Mutations in a nanobody against FK506-binding protein 1A

The target is FK506-binding protein 1A: MGVTKELKSPGNGVDFPKKGDFVTIHYTGRLTDGSKFDSSVDRNEPFQTQIGTGRVIKGWDEGVPQMSLGEKAVLTITPDYGYGARGFPPVIPGNSTLIFEVELLGINNKRA

The starting nanobody, numbered sequentially along its chain, is: QVQLQESGGGLVQPGSSLRLSCAASGFTFDVYFMHWVRQAPGKGPEWVSIISGKEGKTNYATSVKGRFSISRDNPSKTLYLQMNSLRPEDSAVYYCARAKKIVAALNELSGLDYRGQGTQVTVSS

Predicted starting complex, target first:
């Protein structure tokens, strides 16, 4: 399984993103050694993207639709659902497992 | 209003050096990775280099590694590209570009959300 989700705080349990929806998310991404490679929280700027359409890494396209509106979760993403053997230099080494703390703040115009 | 403005291009001879600058405004500069991209006439865009926000970690396209150096000055919100040992094949319009967030940056070219108007570099005898 290329992405696993660990619930940290429940969402509303009824509104889940569908393919093509626009999601609004706060996240922090870390490598397995704990080093942070990116955070929308650090930028104080929630991230918006269309989900399920290949605009983000595969682990997000498959993991985020499992979250309901308002949910906080940890997504653990294997390299093949992230950046594979190539990585994304200079920050993400090849064959990296990615760990994202994610909060689903919105789906289209609906907000938590 | 993200704004990026490149400068420092010109017409130079092979073997010369140039330093490009990019003035940034409208966003929190030091938390974004920044890129240089170039586009020669009739060609698709070519990724040149990336620099991380606060840590200043860099990477380069093979075609420019060892000759070009990317840097930034976060207090002045300025990105630089030092280009040494210029060759005719380096002739292009050079753009600075802000990185998309990493989860949306599937490769170096698709990883860009804003770029400037560009500055022309022409290397010709």

Nothing here was measured, and every structure and outcome is a computed prediction.

The first trial puts leucine in place of Ile50 and tryptophan in place of Lys57, both in the binder's CDR2. Predicted affinity worsens sharply. Both original side chains rest on the target's Pro90, and the variant cannot be placed reliably. Tryptophan may be too bulky here, but either mutation could be responsible. The starting design remains the template, the best design so far and the basis for the next trial.

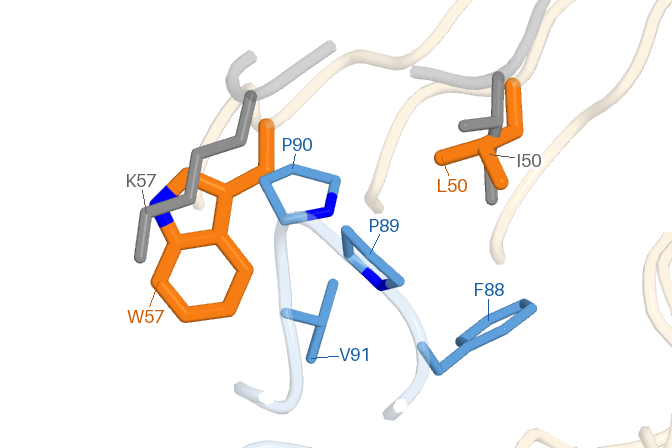
Leucine in place of Ile50 and tryptophan in place of Lys57 near target Pro89, Pro90 and Val91, with old side chains gray, new ones orange and target residues blue. Here and below, any dashes link polar atoms that lie close in one sampled model; only those that persist from model to model count as bonds in the text.

When it comes to valine in place of Ala105 and glutamine in place of Asn107, in CDR3, modelled binding gets worse. Ala105 lies against the target's Phe88 and hydrogen bonds through its backbone to target Tyr83, while Asn107 only grazes the surface. A branched valine might crowd that spot, though there is no dependable pose to show it.

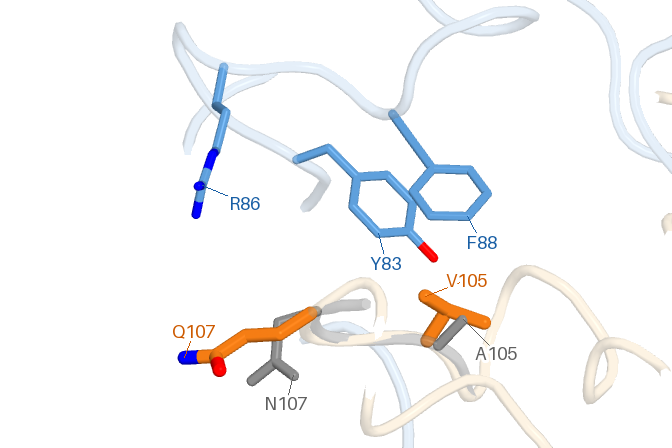
Valine in place of Ala105 and glutamine in place of Asn107, with target Tyr83, Arg86 and Phe88.

The variant with tyrosine in place of Asn59 and phenylalanine in place of Leu106 is expected to lose a great deal of affinity. In the template, Asn59 of CDR2 meets target Pro89, and Leu106 of CDR3 covers target Val56 and Ile57. Both mutations add aromatic bulk, but the resulting complex is too uncertain to blame either ring.

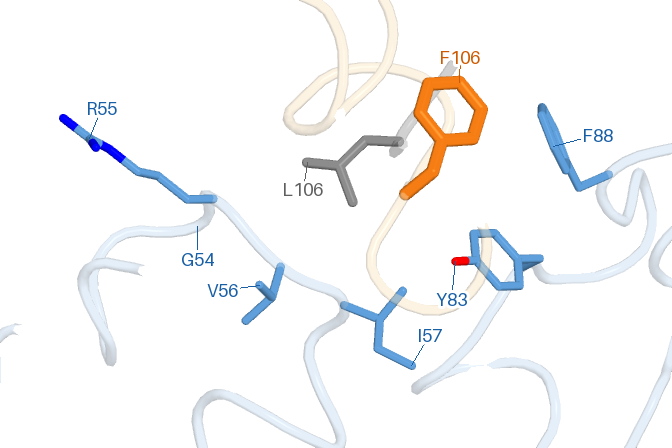
Phenylalanine in place of Leu106, with target Val56, Ile57 and Tyr83.

With leucine in place of Tyr32 and serine in place of Asn107, predicted binding is greatly reduced. Tyr32, in CDR1, leans on the target's Arg43 and hydrogen bonds to its Glu45. Leucine has no hydroxyl to offer, which may contribute, although the variant has no clear pose and the serine could also matter.

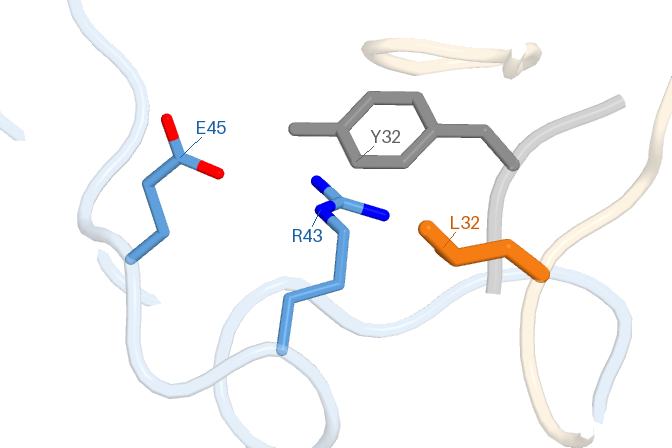
Leucine in place of Tyr32, with target Arg43 and Glu45.

Next comes tyrosine in place of Asn107, alone. Computed affinity worsens. The asparagine merely brushes the target's Arg86 and Phe88, and the variant's placement is uncertain, so the contacts do not explain the loss.

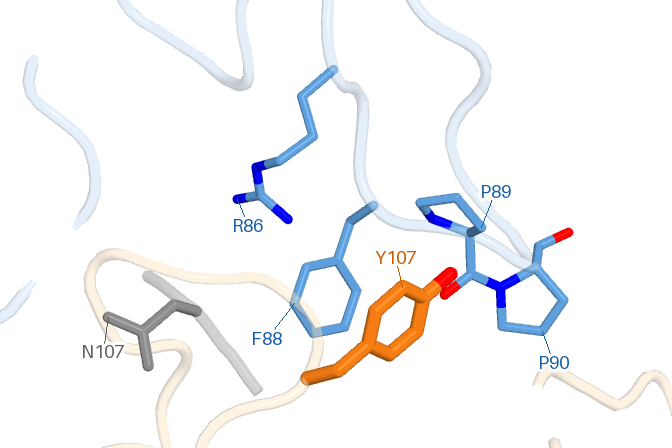
Tyrosine in place of Asn107, laid onto the template's pose beside target Arg86 and Phe88.

As for serine in place of Thr58 and glutamine in place of Asn59, predicted binding gets worse. These CDR2 neighbours face the target's proline loop, Thr58 just reaching its Pro90 and Asn59 resting on its Pro89. Both mutations are conservative, yet together they leave no trustworthy pose, and their effects cannot be separated.

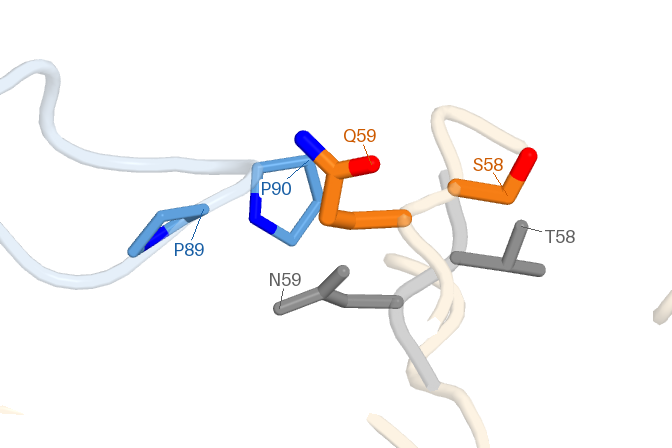
Serine in place of Thr58 and glutamine in place of Asn59, with target Pro89 and Pro90.

The variant with aspartate in place of Glu108 is predicted to lose affinity. This CDR3 glutamate forms a salt bridge with the target's Arg86. Aspartate keeps the charge but is a methylene shorter, so reach may be the problem, though the modelled complex is too uncertain to confirm that.

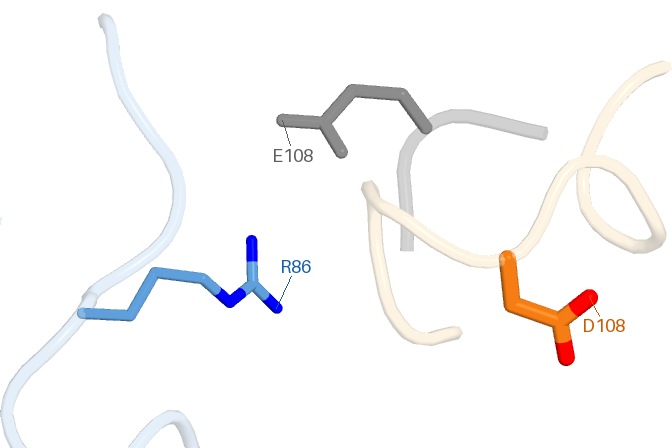
Aspartate in place of Glu108, laid onto the template's pose beside target Arg86.

With histidine in place of Lys101, in CDR3, predicted binding is enhanced. The lysine makes a salt bridge with target Glu45 but also holds its positive charge close to target Arg43. Histidine gives up the bridge, stays against the target's Tyr27 and Phe47, and gains a hydrogen bond to that tyrosine. A mostly neutral ring plausibly suits these aromatic neighbours while easing the repulsion. This variant becomes the template.

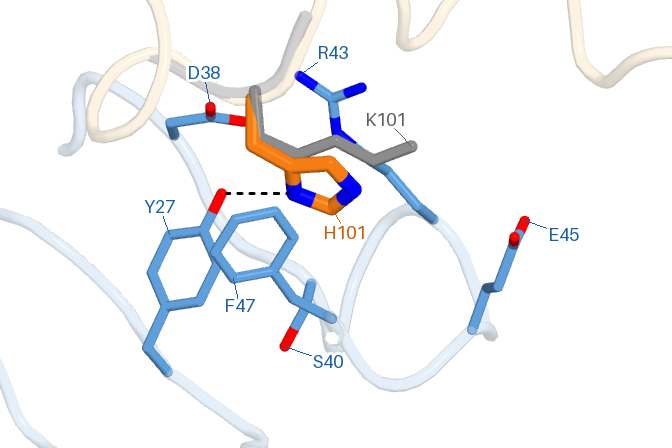
Histidine in place of Lys101, with target Tyr27, Arg43, Glu45 and Phe47.

The next trial has aspartate in place of Thr58 and isoleucine in place of Asn107. Predicted affinity falls steeply. The original residues are polar and lie at the rim, skimming target Pro90 and target Arg86 and Phe88 respectively. No reliable pose emerges, and such faint contacts do not account for so large a loss.

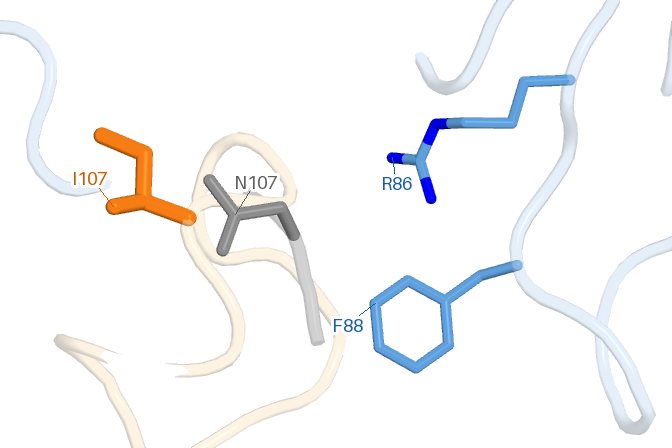
Isoleucine in place of Asn107, laid onto the template's pose beside target Arg86 and Phe88.

Turning to tyrosine in place of Asn59 and arginine in place of Leu106, modelled binding gets worse. The tyrosine lies on target Pro89 and Pro90, as Asn59 does in this template. The arginine hydrogen bonds to the backbone of target Gly54, but gone are the leucine's packing against target Val56 and Ile57 and its backbone bond to target Arg86. A polar contact is probably poor compensation for that hydrophobic cover, though the tyrosine may share the blame.

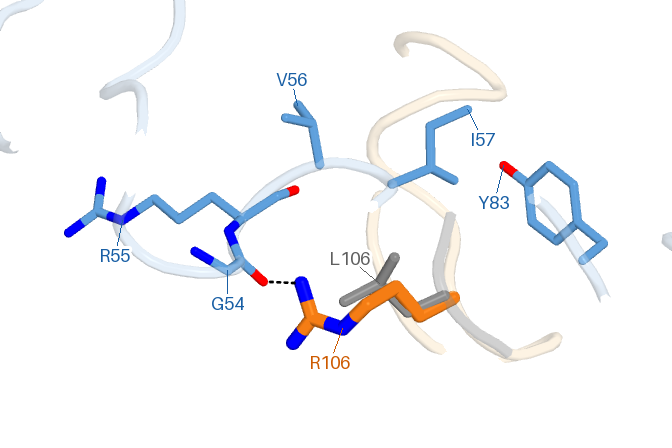
Arginine in place of Leu106, with target Gly54, Val56 and Ile57.

The variant with threonine in place of Ser52 and arginine in place of Lys57, both in CDR2, is predicted to gain a great deal of affinity. Ser52 has no consistent contact, whereas threonine just reaches the target's Pro90 and Val91. Arginine keeps the lysine's packing on that proline and adds a hydrogen bond to its backbone. Either mutation could improve the fit to this loop, and both pass into the template.

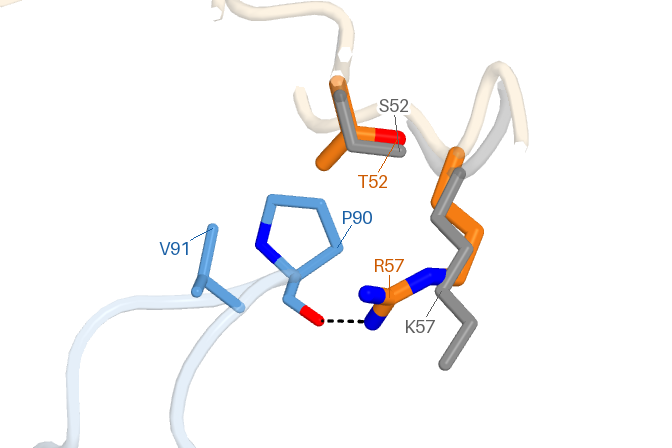
Threonine in place of Ser52 and arginine in place of Lys57, with target Pro90 and Val91.

With asparagine in place of Ile102 and glutamine in place of Leu106, binding is expected to be reduced. Ile102, in CDR3, nestles among the target's Phe37, Asp38, Tyr83, Phe88 and Val91. Asparagine retains only Asp38, adding a side-chain hydrogen bond there, and the glutamine hardly reaches target Val56. The binder's His101 also loses its hold on target Tyr27 and Ser40. Amides seem ill suited to these largely nonpolar surfaces, though the trial does not apportion the loss.

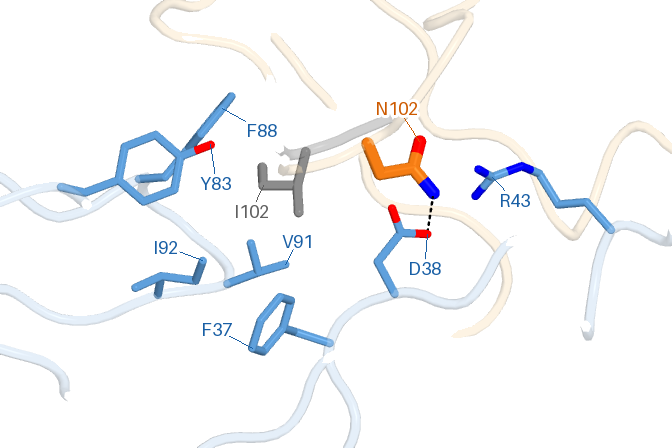
Asparagine in place of Ile102, with target Phe37, Asp38, Tyr83 and Phe88.

Next are phenylalanine in place of Asn59 and glutamine in place of His101. Computed affinity worsens greatly. Asn59 sits on target Pro89, while His101 fits among the target's Tyr27, Ser40, Arg43 and Phe47. Glutamine can hydrogen bond but lacks the flat ring, which may matter. With no credible pose, the phenylalanine is equally suspect.

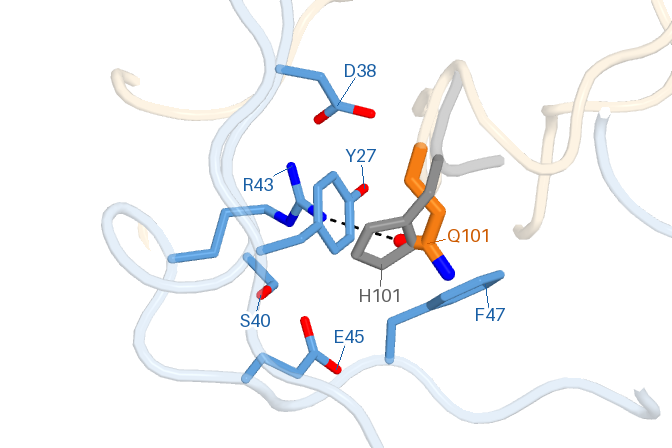
Glutamine in place of His101, with target Tyr27, Ser40, Arg43 and Phe47.

When it comes to aspartate in place of Thr52 and threonine in place of Ile102, predicted binding gets much worse. Thr102 keeps the backbone hydrogen bonds to target Asp38 and Tyr83 and adds a side-chain bond to the former, but loses the packing against the target's aromatic rings and Val91. Asp52 only grazes that valine. Elsewhere, the binder's Arg57 loses its bond to target Pro90, and His101 gains one to target Arg43. The new hydrogen bonds apparently cannot offset what the pair gives up.

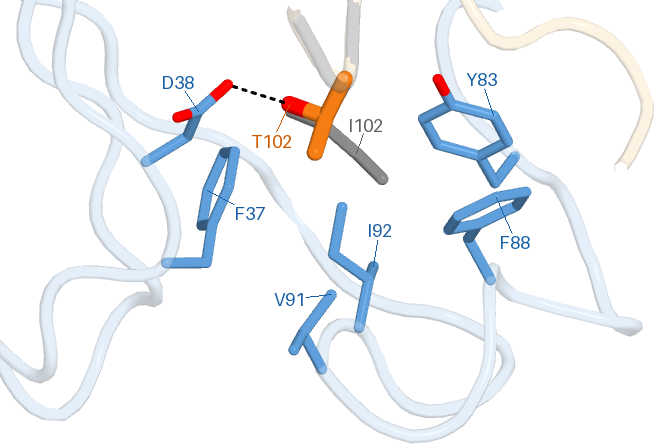
Threonine in place of Ile102, with target Phe37, Asp38, Tyr83 and Val91.

The variant with tyrosine in place of Asn59 and phenylalanine in place of Ile102 is expected to lose affinity heavily. It cannot be positioned with confidence, so the fate of the contacts at target Pro89 and around target Phe37 and Tyr83 is unknown. Phenylalanine is hydrophobic but may be too large for the isoleucine's niche. Tyr59, however, also appears in earlier losing variants.

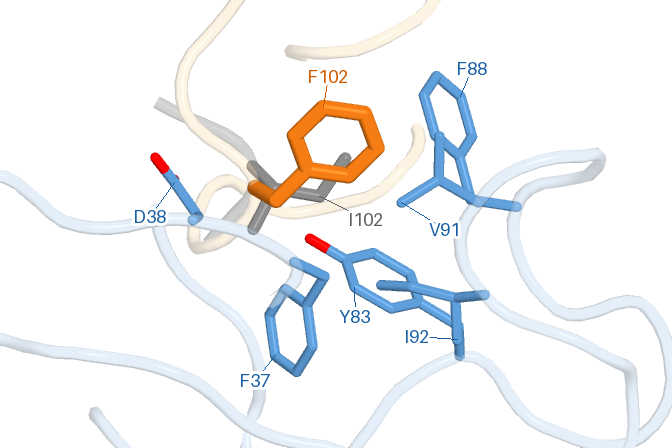
Phenylalanine in place of Ile102, with target Phe37, Tyr83 and Phe88.

With asparagine in place of Phe33 and lysine in place of Arg57, modelled binding is enhanced. Phe33, in CDR1, presses on target Val91, which the asparagine scarcely reaches. The restored lysine still lies on target Pro90 but lacks the arginine's hydrogen bond. Both positions give up contact, so the contacts do not explain the gain, though the arginine is evidently dispensable in this setting. Both mutations enter the template.

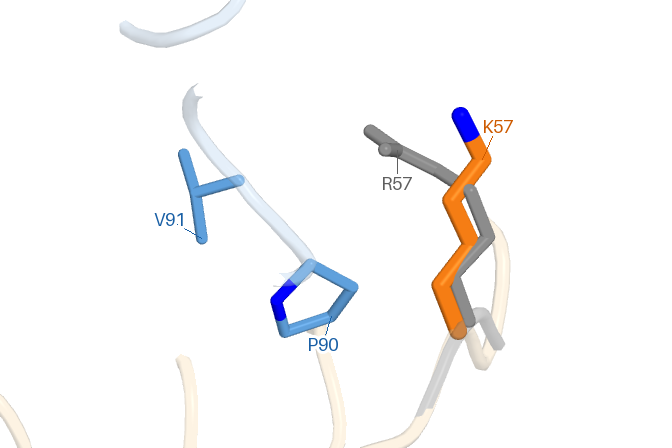
Lysine in place of Arg57, with target Pro90 and Val91.

The next trial puts alanine in place of Val103. Predicted affinity worsens. This CDR3 valine reaches into the pocket formed by the target's Phe47, Trp60 and Phe100. Alanine preserves the main-chain hydrogen bond with target Ile57 and still meets the tryptophan, but loses both phenylalanines, probably leaving the pocket underfilled. The template keeps valine.

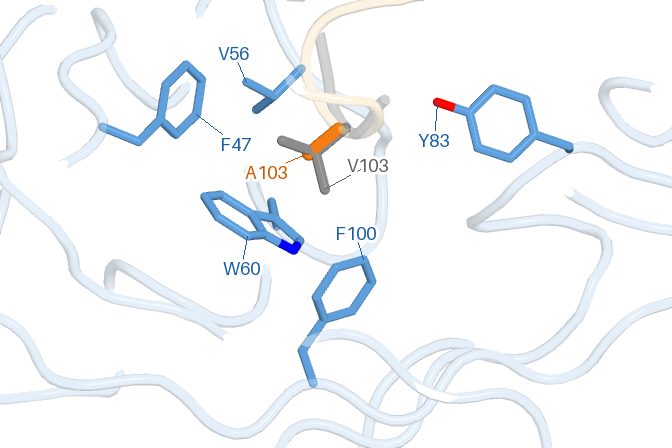
Alanine in place of Val103, with target Phe47, Trp60 and Phe100.

As for methionine in place of Asn59, computed binding gets much worse. Methionine extends the contact from target Pro89 to Pro90. The binder's Val31 also picks up target Asp42, and the backbones of its Ala99 and Lys100 bond to target Arg43. These additions may reflect a shifted pose, but they do not explain the loss. Asparagine stays.

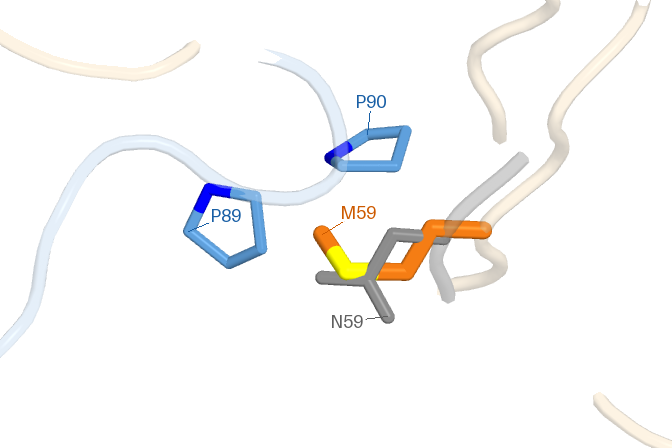
Methionine in place of Asn59, with target Pro89 and Pro90.

The best design of the series has asparagine in place of Phe33, threonine in place of Ser52 and histidine in place of Lys101. Its interface is modelled with confidence, and it is predicted to bind far better than the start.

Its sequence is: QVQLQESGGGLVQPGSSLRLSCAASGFTFDVYNMHWVRQAPGKGPEWVSIITGKEGKTNYATSVKGRFSISRDNPSKTLYLQMNSLRPEDSAVYYCARAKHIVAALNELSGLDYRGQGTQVTVSS

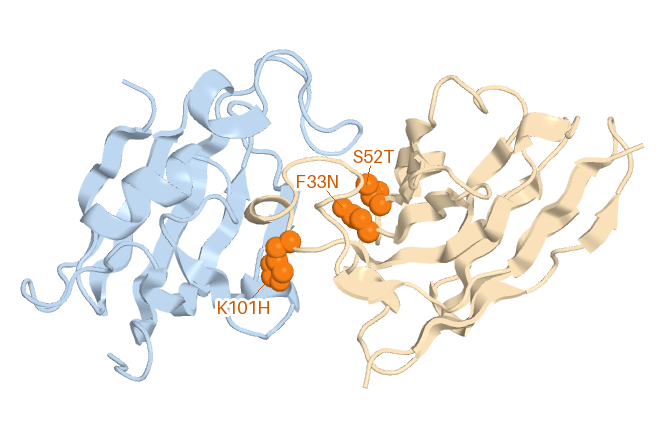
The whole final complex, with the target pale blue, the binder pale orange and side chains that differ from the start as orange spheres.

The predictions favor a binder whose CDR3 carries the interface with well-fitted aliphatic side chains. Val103 fills the pocket at target Trp60, Ile102 lies among target Phe37, Tyr83 and Phe88, and Leu106 covers target Val56 and Ile57. Backbone hydrogen bonds from Ile102, Val103 and the small Ala105 secure the loop. At binder position 101, histidine is preferred to a positive lysine beside target Arg43, and at 108 glutamate is preferred to aspartate opposite target Arg86.

Around that core, the favored binder keeps Val31 and Tyr32 against target Arg43, and Ile50, Lys57 and Asn59 against target Pro89 and Pro90. Its Thr52 and Asn33 each arrive with another mutation, so their own contributions are unknown. The predictions argue against shrinking Val103, enlarging Asn59 or treating the peripheral Asn107 as free to vary. On the weaker evidence of paired mutations, they also discourage polar or aromatic replacements for Ile102 and Leu106, even where a new hydrogen bond forms.